# A nanobody against the phosphocarrier protein HPr

The target is the phosphocarrier protein HPr from an Actinomycetota bacterium.

Target sequence: MTYTASVTVTDQLGLHARPAAQIAKLVKSAIEANPALVVTFKHTSGKQAQAKSALMLMALGAKSGESVEIQIEGTSDEAAAALVADIQGFLIE

Starting nanobody, numbered sequentially rather than by an antibody scheme: QVQLQESGGGLVQAGGSLRLSCAASGSTSSYSTMTWYRQAPGKQREWVATMTVLSFPMYASSVEGRFTLSRDNAKNTVYLQMNSLKPEDTAVYYCNLFVRGLSYWGQGTQVTVSS

Folding the sequences together gives this model.
């Protein structure tokens, strides 16, 4: 079952090194607890990123004011929603 | 309406310790992310540590092993225990609460580490 959410990048620098590192570390920690977990960011350009990789996240090129789609597989809806909430908080300036 | 109050900052010698507090007042829920950031003069704001929604602490590599987060749910307060402080840790420390799509910031507390 795929959990899907849309988040807005409101950080003035977009999805840059700081939020990318926070998200990657969050996702890596969650995968250690649940190896089945897969978290994917999708940009409207058609680019995708595995959220465990800060480099892939930055390569999306998501800019301030844009929305990205987050797809989460391999966990419960409650755990997925908690990850999305943390990610939303990291994307705020 | 959420209000955050940082406290616990001050002047300390290198190698010393401080404990910062971030107390939230007003209506909050358990579905929140609380993050410490710091900013030194002339530098960009730097991530320090986060207490995630599921209450797992995460740390920036520059502070891992020296700083420890804890939470007191009864007081709606997150603590940052800072040990083995270095002059490079000198900054204003801000707490951020993100809850229900809204971001709240404290006013900041100054930490100064003398050599």
């Amino acid at each position: 079952m795929t959990y899907t959410a849309s988040v807005t990048v409101t950080d003035q620098l977009g999805l840059h090194a700081r939020p990318a590192a926070q998200i990657a570390k969050l996702v890596k920690s969650a995968i250690e607890a649940n190896p089945a977990l897969v978290v994917t960011f999708k940009h409207t350009s058609g680019k995708q990123a595995q959220a465990k990789s800060a480099l892939m996240l930055m390569a999306l090129g998501a800019k301030s004011g844009e929305s990205v789609e987050i797809q989460i597989e391999g966990t419960s809806d409650e755990a997925a929603a908690a990850l999305v909430a943390d990610i939303q908080g990291f994307l705020i300036e | 309406q959420v209000q955050l109050q940082e406290s616990g900052g001050g002047l300390v010698q290198a190698g010393g310790s401080l404990r910062l507090s971030c107390a939230a007042s007003g209506s909050t829920s358990s579905y929140s992310t609380m993050t410490w950031y710091r900013q030194a003069p002339g530098k960009q704001r730097e991530w320090v540590a986060t207490m995630t929604v599921l209450s797992f602490p995460m740390y920036a590599s520059s502070v891992e092993g020296r700083f420890t987060l804890s939470r007191d749910n009864a007081k709606n307060t997150v603590y940052l225990q800072m040990n083995s402080l270095k002059p490079e840790d000198t900054a204003v420390y801000y707490c951020n609460l993100f809850v229900r799509g809204l971001s709240y910031w404290g006013q900041g507390t100054q930490v100064t580490v003398s050599s």

All structures and binding changes described here come from a prediction model's assessment of the interface, and none was measured in the lab.

## CDR3 and position 52 of CDR2

Step 1 changes the nanobody's Gly101 to Leu, which scores far below the starting design. This CDR3 glycine has no consistent contact with the target, yet with leucine in its place the model cannot settle on a bound arrangement. Contacts do not explain this, though glycine may allow a backbone turn that leucine makes difficult.

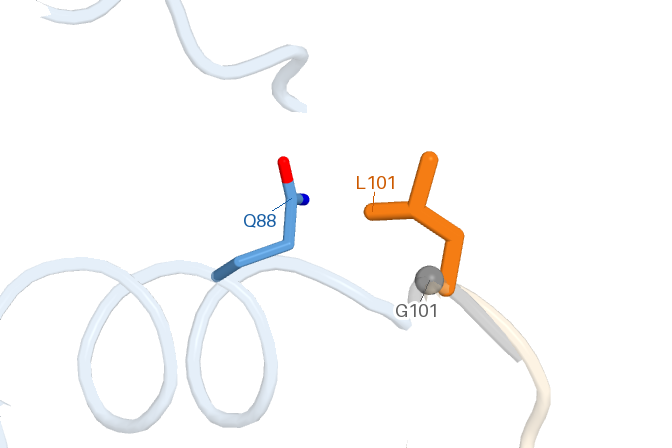
Gly101 to Leu near target Gln88, with the old side chain in gray, the new one in orange and the target's residues in blue. Throughout, dashed lines are the polar contacts of just the one model drawn; the text counts only contacts that most of the models share.

Step 2, Thr52 to Ala in CDR2, is predicted to be highly damaging. The threonine rests against the target's helical Asp86, and the variant has no reliable placement. Alanine lacks both the hydroxyl and the branching methyl, so with these neighbors it may leave too little to support that part of the interface.

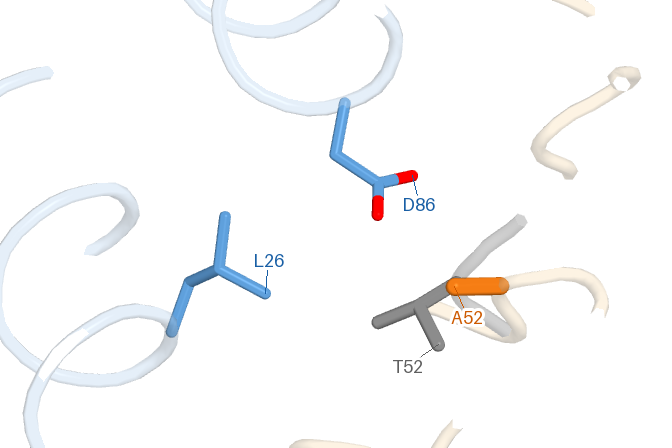
Thr52 to Ala, laid onto the earlier design's pose, with target Leu26 and Asp86.

In step 3, Ser103 to His in CDR3 gives a better predicted binder and becomes the running best. Serine only leans on the target's Ile92. Histidine hydrogen-bonds to the backbone of Gly89 and Ile92 and lies against Gly89 and Glu93, where the target's last helix gives way to its tail. Backbone carbonyls at a helix end often lack partners, which probably suits a longer side chain that can donate hydrogen bonds. The gain comes even though the nanobody's Tyr37 loses its contacts with target Arg18, and its Arg45 loses a hydrogen bond to the Glu93 backbone.

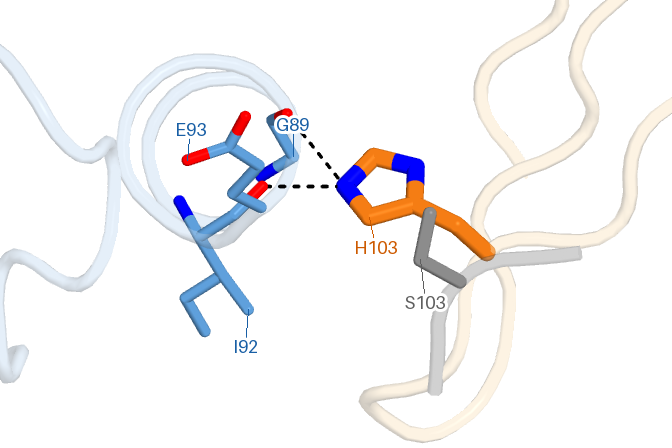
Ser103 to His, with target Gly89, Ile92 and Glu93.

Step 4 tries Thr52 to Ala again, now with His103 present, and the result is far inferior by the score. Here the threonine touches both Leu26 and Asp86 of the target, spanning two helices. The model again finds no dependable complex, so the new CDR3 contacts do not appear to make up for trimming it.

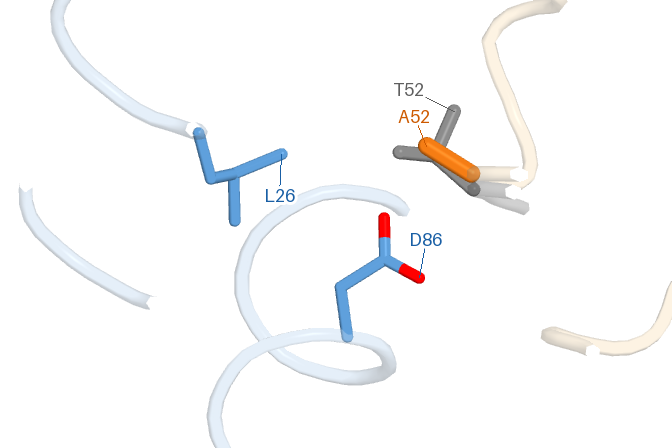
Thr52 to Ala in the His103 design, laid onto the earlier pose, with target Leu26 and Asp86.

With Phe98 to Met in step 5, the nanobody is much less likely to bind, by the model. The CDR3 phenylalanine covers the target's Gln88, Gly89 and Ile92, while the methionine variant cannot be placed with confidence. Glycine leaves a flat patch on a helix, and a rigid ring plausibly fits it better than a flexible chain.

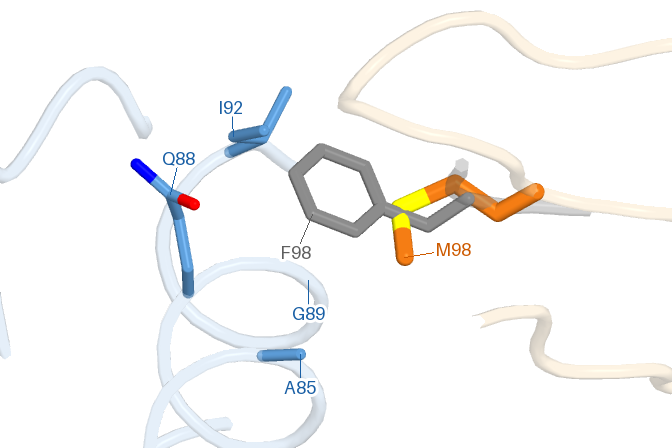
Phe98 to Met, with target Ala85, Gln88, Gly89 and Ile92.

Step 6 takes His103 to Lys and scores below the running best. Lysine keeps the hydrogen bonds to the backbone of target Gly89 and Ile92 and stays against Glu93, but it lies along Ile92 instead of Gly89. No salt bridge to Glu93 appears. Hydrogen bonding alone therefore seems not to account for histidine's advantage, and the fit of its compact ring may also count.

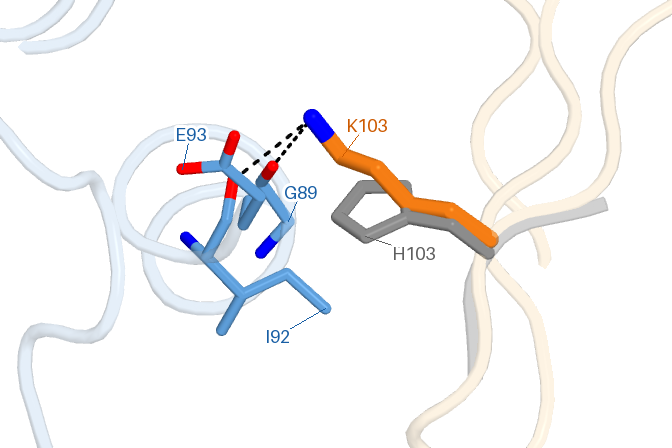
His103 to Lys, with target Gly89, Ile92 and Glu93.

## CDR1 and CDR2 along the target's helices

Step 7 combines Tyr31 to Ser, Thr52 to Ala, Val53 to Ser and Leu54 to Thr, and yields a much poorer predicted binder. In the running best, Tyr31 of CDR1 covers the target's Ala81, Ala82 and Ala85. Val53 and Leu54 also meet Ala82, and Val53 both touches Asp86 and hydrogen-bonds to it through its own backbone. All four replacements are smaller, and no convincing complex remains. Less nonpolar cover on this alanine-rich face is a plausible cause, but Thr52 to Ala is already very costly alone, so the other changes cannot be judged.

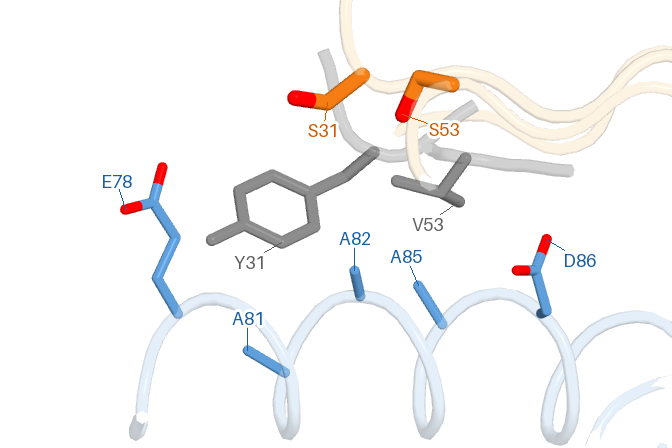
Tyr31 to Ser and Val53 to Ser, laid onto the earlier pose, with target Glu78, Ala81, Ala82, Ala85 and Asp86.

Leu54 to Val, the only change in step 8, is predicted to be severely damaging. The leucine's contact with target Ala82 gives way to an uncertain placement of the whole nanobody. Valine is also nonpolar, but it is shorter and branches next to the backbone, so reach or loop shape probably matters.

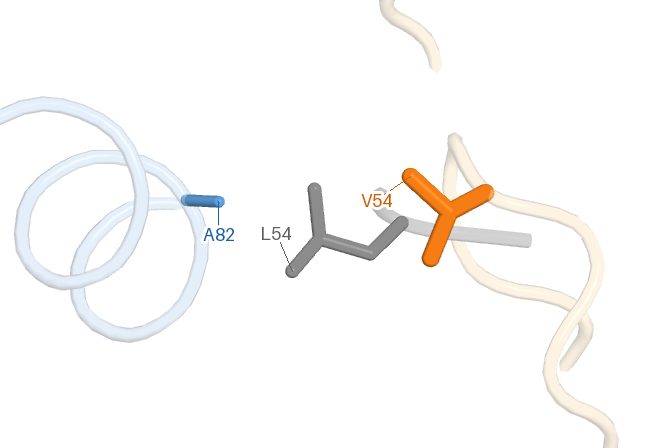
Leu54 to Val, laid onto the earlier pose, with target Ala82.

Step 9 changes Phe56 to Glu in CDR2 and scores far below the running best. The ring sits against Leu26 and Ser29 on the target's other contacted helix, and the glutamate variant has no trustworthy bound position. A carboxylate is likely a poor substitute beside leucine, since it gives up nonpolar contact and is costly to shield from water.

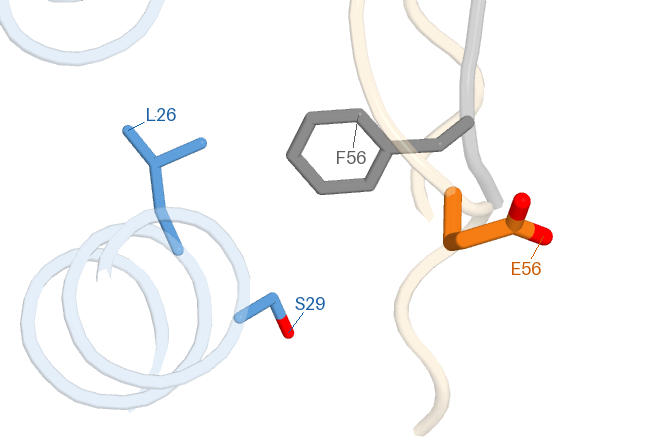
Phe56 to Glu, laid onto the earlier pose, with target Leu26 and Ser29.

In step 10, Thr33 to Ser in CDR1 is greatly inferior by the score. Threonine hydrogen-bonds to the target's Asp86. Serine retains a hydroxyl, yet the model no longer docks the nanobody reliably. This suggests that the missing methyl matters, by filling space or steadying the side chain, and that a hydroxyl is not enough.

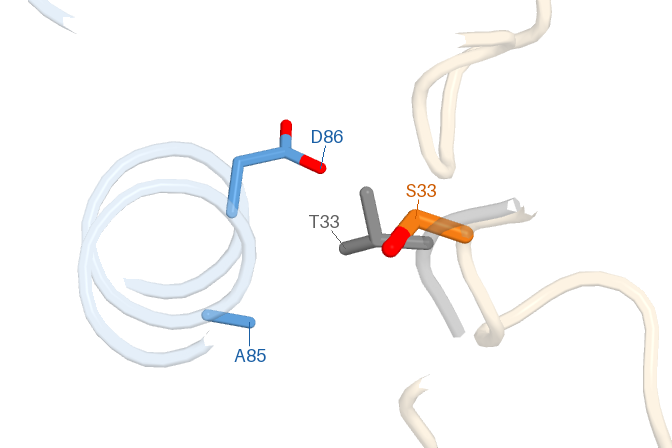
Thr33 to Ser, laid onto the earlier pose, with target Ala85 and Asp86.

## The surface around Leu26, Asp86 and Phe90

Step 11 makes four changes, Thr35 to Phe, Leu54 to Asn, Met58 to Trp and His103 to Tyr, which together leave the nanobody far less likely to bind, by the model. Beforehand, Thr35 only grazes the target's Gln22 and Phe90, while Met58 fits among Gln22, Lys25, Leu26 and Phe90. Afterwards there is no well-defined complex. The larger rings may crowd the interface, and asparagine puts a polar group where leucine meets Ala82, but no single change can be blamed.

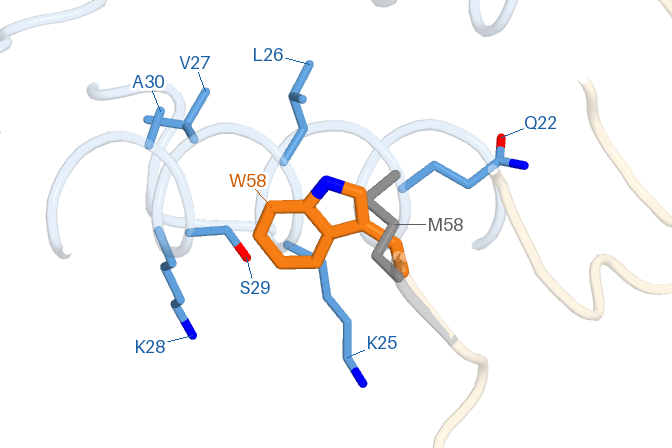
Met58 to Trp, laid onto the earlier pose, with target Gln22 and the stretch from Lys25 to Ala30.

Step 12 joins Tyr31 to Ser, Thr33 to Pro, Val53 to Ser and Ser55 to Gly, and the set scores far below the running best. Ser31 gives up the tyrosine's hold on the target's three alanines. Pro33 touches Asp86 but cannot hydrogen-bond to it, and Thr52 loses its contact with that aspartate. Ser53 keeps its backbone bond to Asp86 and trades valine's packing for further hydrogen bonds, to Asp86 and the Ala82 backbone. Position 55 stays out of contact, and Leu54 gains target Leu83. The added bonds seem insufficient to offset the lost contacts, although the changes are not separated.

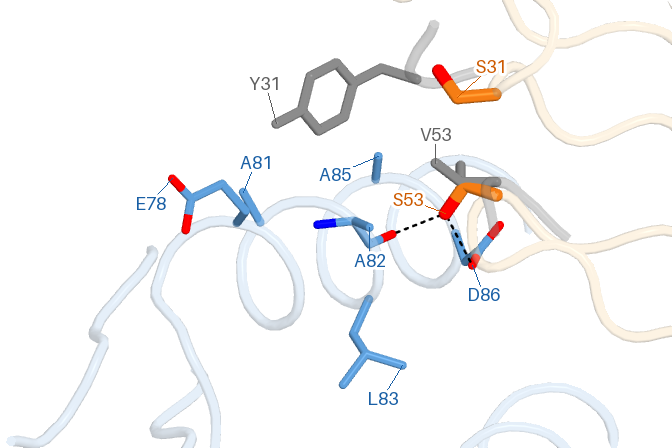
Val53 to Ser and Tyr31 to Ser, with target Glu78, Ala81, Ala82, Leu83, Ala85 and Asp86.

A much poorer predicted binder results from step 13, Met58 to Val in CDR2. Valine still meets the target's Lys25 and Leu26 but no longer reaches Gln22 or Phe90. A new hydrogen bond from the nanobody's Ser61 to Lys25 does not compensate. Methionine's length probably matters because it lets one side chain touch both helices.

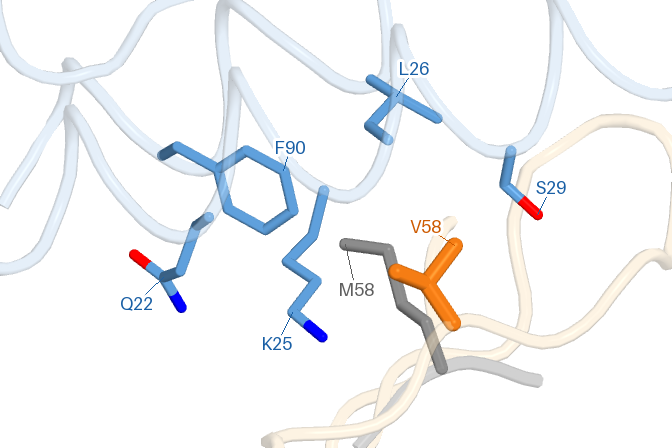
Met58 to Val, with target Gln22, Lys25, Leu26, Ser29 and Phe90.

In step 14, Tyr31 to Leu, Thr52 to His, Leu54 to Asn and Phe98 to Leu are together predicted to be very damaging. The variant has no credible placement, so its contacts cannot be read. It removes both rings lying along the target's last helix, enlarges the residue beside Leu26 and Asp86, and makes an Ala82 partner polar. Any of these could contribute.

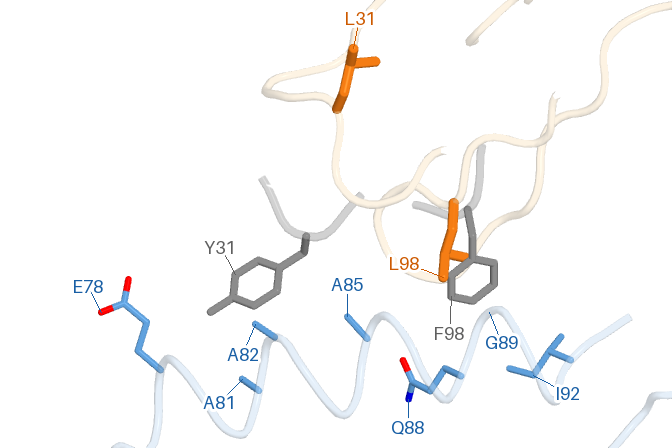
Phe98 to Leu and Tyr31 to Leu, laid onto the earlier pose, with target Glu78, Ala81, Ala82, Ala85, Gln88, Gly89 and Ile92.

Step 15 brings together Thr33 to Met, Thr52 to Ala, Val53 to Thr and Ser55 to Gly. The variant is superior by the score, and all four changes pass into the running best. Met33 gives up the hydrogen bond to target Asp86 but stretches across Asp86, Gly89 and Phe90. Thr53 keeps valine's contact with Ala82 and its backbone bond to Asp86, and adds a side-chain hydrogen bond to that aspartate. Ala52 only brushes Leu26 and Asp86, and Gly55 has no regular target partner. Elsewhere, Leu54 gains target Leu83 and Phe56 gains Ala30, while Phe98 loses Ile92.

Thr52 to Ala, so costly alone, is thus accommodated in this company. One reading is that Met33 supplies the missing bulk while Thr53 takes over hydrogen bonding to Asp86, but no variant isolates either effect.

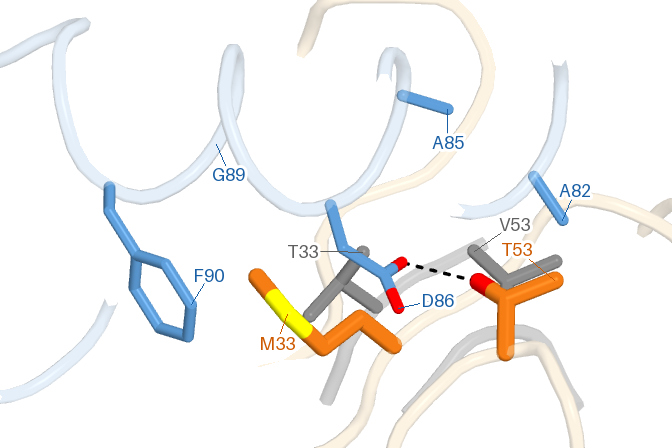
Val53 to Thr and Thr33 to Met, with target Ala82, Ala85, Asp86, Gly89 and Phe90.

## The edges at Ile92 and Lys25

Step 16, His103 to Asn, makes binding much less likely, by the model. Histidine lies against the target's Gly89 and Ile92 and hydrogen-bonds to the backbone of both. Asparagine loses those bonds and makes only glancing contact with Ile92, and Phe98 regaining Ile92 does not repair the loss. Asparagine can donate hydrogen bonds, so its shorter reach is the likelier problem.

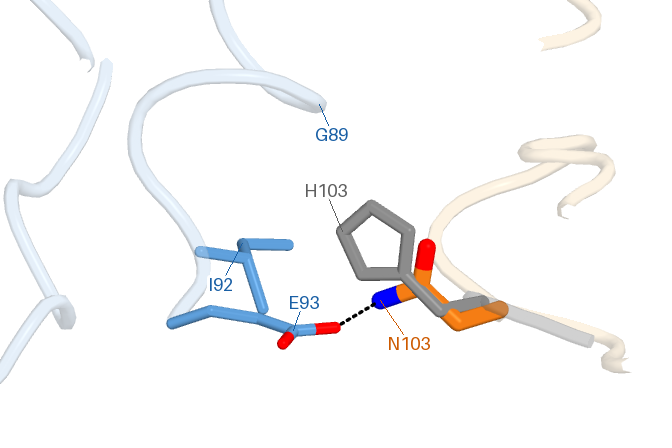
His103 to Asn, with target Gly89, Ile92 and Glu93.

Tyr59 to Leu in step 17 is predicted to be tolerated, scoring about level with the running best, and is not carried forward. This CDR2 residue hydrogen-bonds to target Lys25 through its backbone, which leucine does too, so the side chain appears to matter little. Nearby, Phe56 exchanges its contact with target Leu26 for one with Ala33.

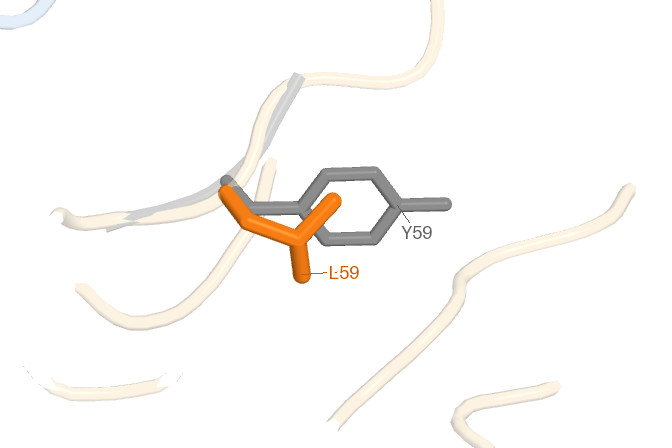
Tyr59 to Leu, with no target residue close enough to be drawn.

## What the predictions favor

The best design is the one from step 15. It differs from the start by Thr33 to Met, Thr52 to Ala, Val53 to Thr, Ser55 to Gly and Ser103 to His. It is a far better predicted binder than the starting nanobody, and its interface is modelled with confidence.

Final sequence: QVQLQESGGGLVQAGGSLRLSCAASGSTSSYSMMTWYRQAPGKQREWVATMATLGFPMYASSVEGRFTLSRDNAKNTVYLQMNSLKPEDTAVYYCNLFVRGLHYWGQGTQVTVSS

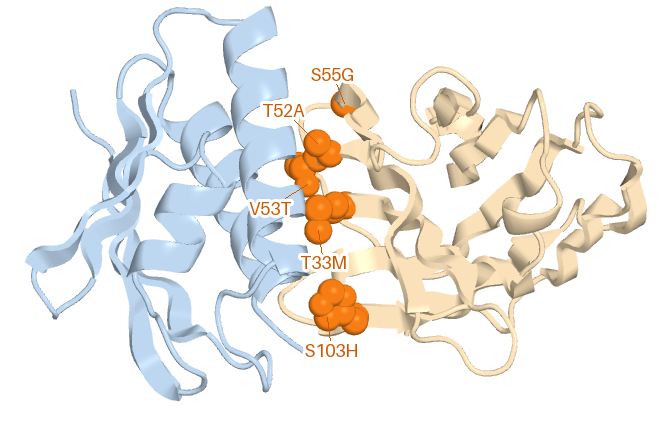
The whole final complex, with the target in pale blue, the nanobody in pale orange and the side chains that differ from the start as orange spheres.

The predictions favor broad nonpolar cover of two target helices, supported by a few well-placed hydrogen bonds. On the last helix, the nanobody's Tyr31 covers Ala81 and Ala85, though it was never changed alone. Position 54 favors leucine's reach to Ala79, Ala82 and Leu83, and position 98 favors an aromatic ring over Gln88 and Gly89. On the other helix, position 56 favors a nonpolar ring against Leu26, Ser29 and Ala30, and position 58 a long, flexible side chain joining Lys25 and Leu26 to Phe90.

The main polar anchors are the target's Asp86, held by the backbone and hydroxyl of Thr53, and the backbone of Gly89 and Ile92, best served by histidine among the residues tried at 103. Met33, Ala52, Thr53 and Gly55 are supported only as a set. The nanobody's framework adds Tyr37 bonding to target Gln22, Trp47 against Gln22 and Lys25, and a salt bridge from Glu64 to Lys25, none of them tested by a change. Position 59 works through its backbone and accepts leucine.

The predictions argue against shortening side chains at 33, 52, 54 or 58 in isolation, replacing the ring at 56 with an acid or the ring at 98 with a flexible chain, and putting leucine in place of Gly101. They also give little support to adding hydrogen bonds at the expense of nonpolar contact, unless that contact is made up nearby.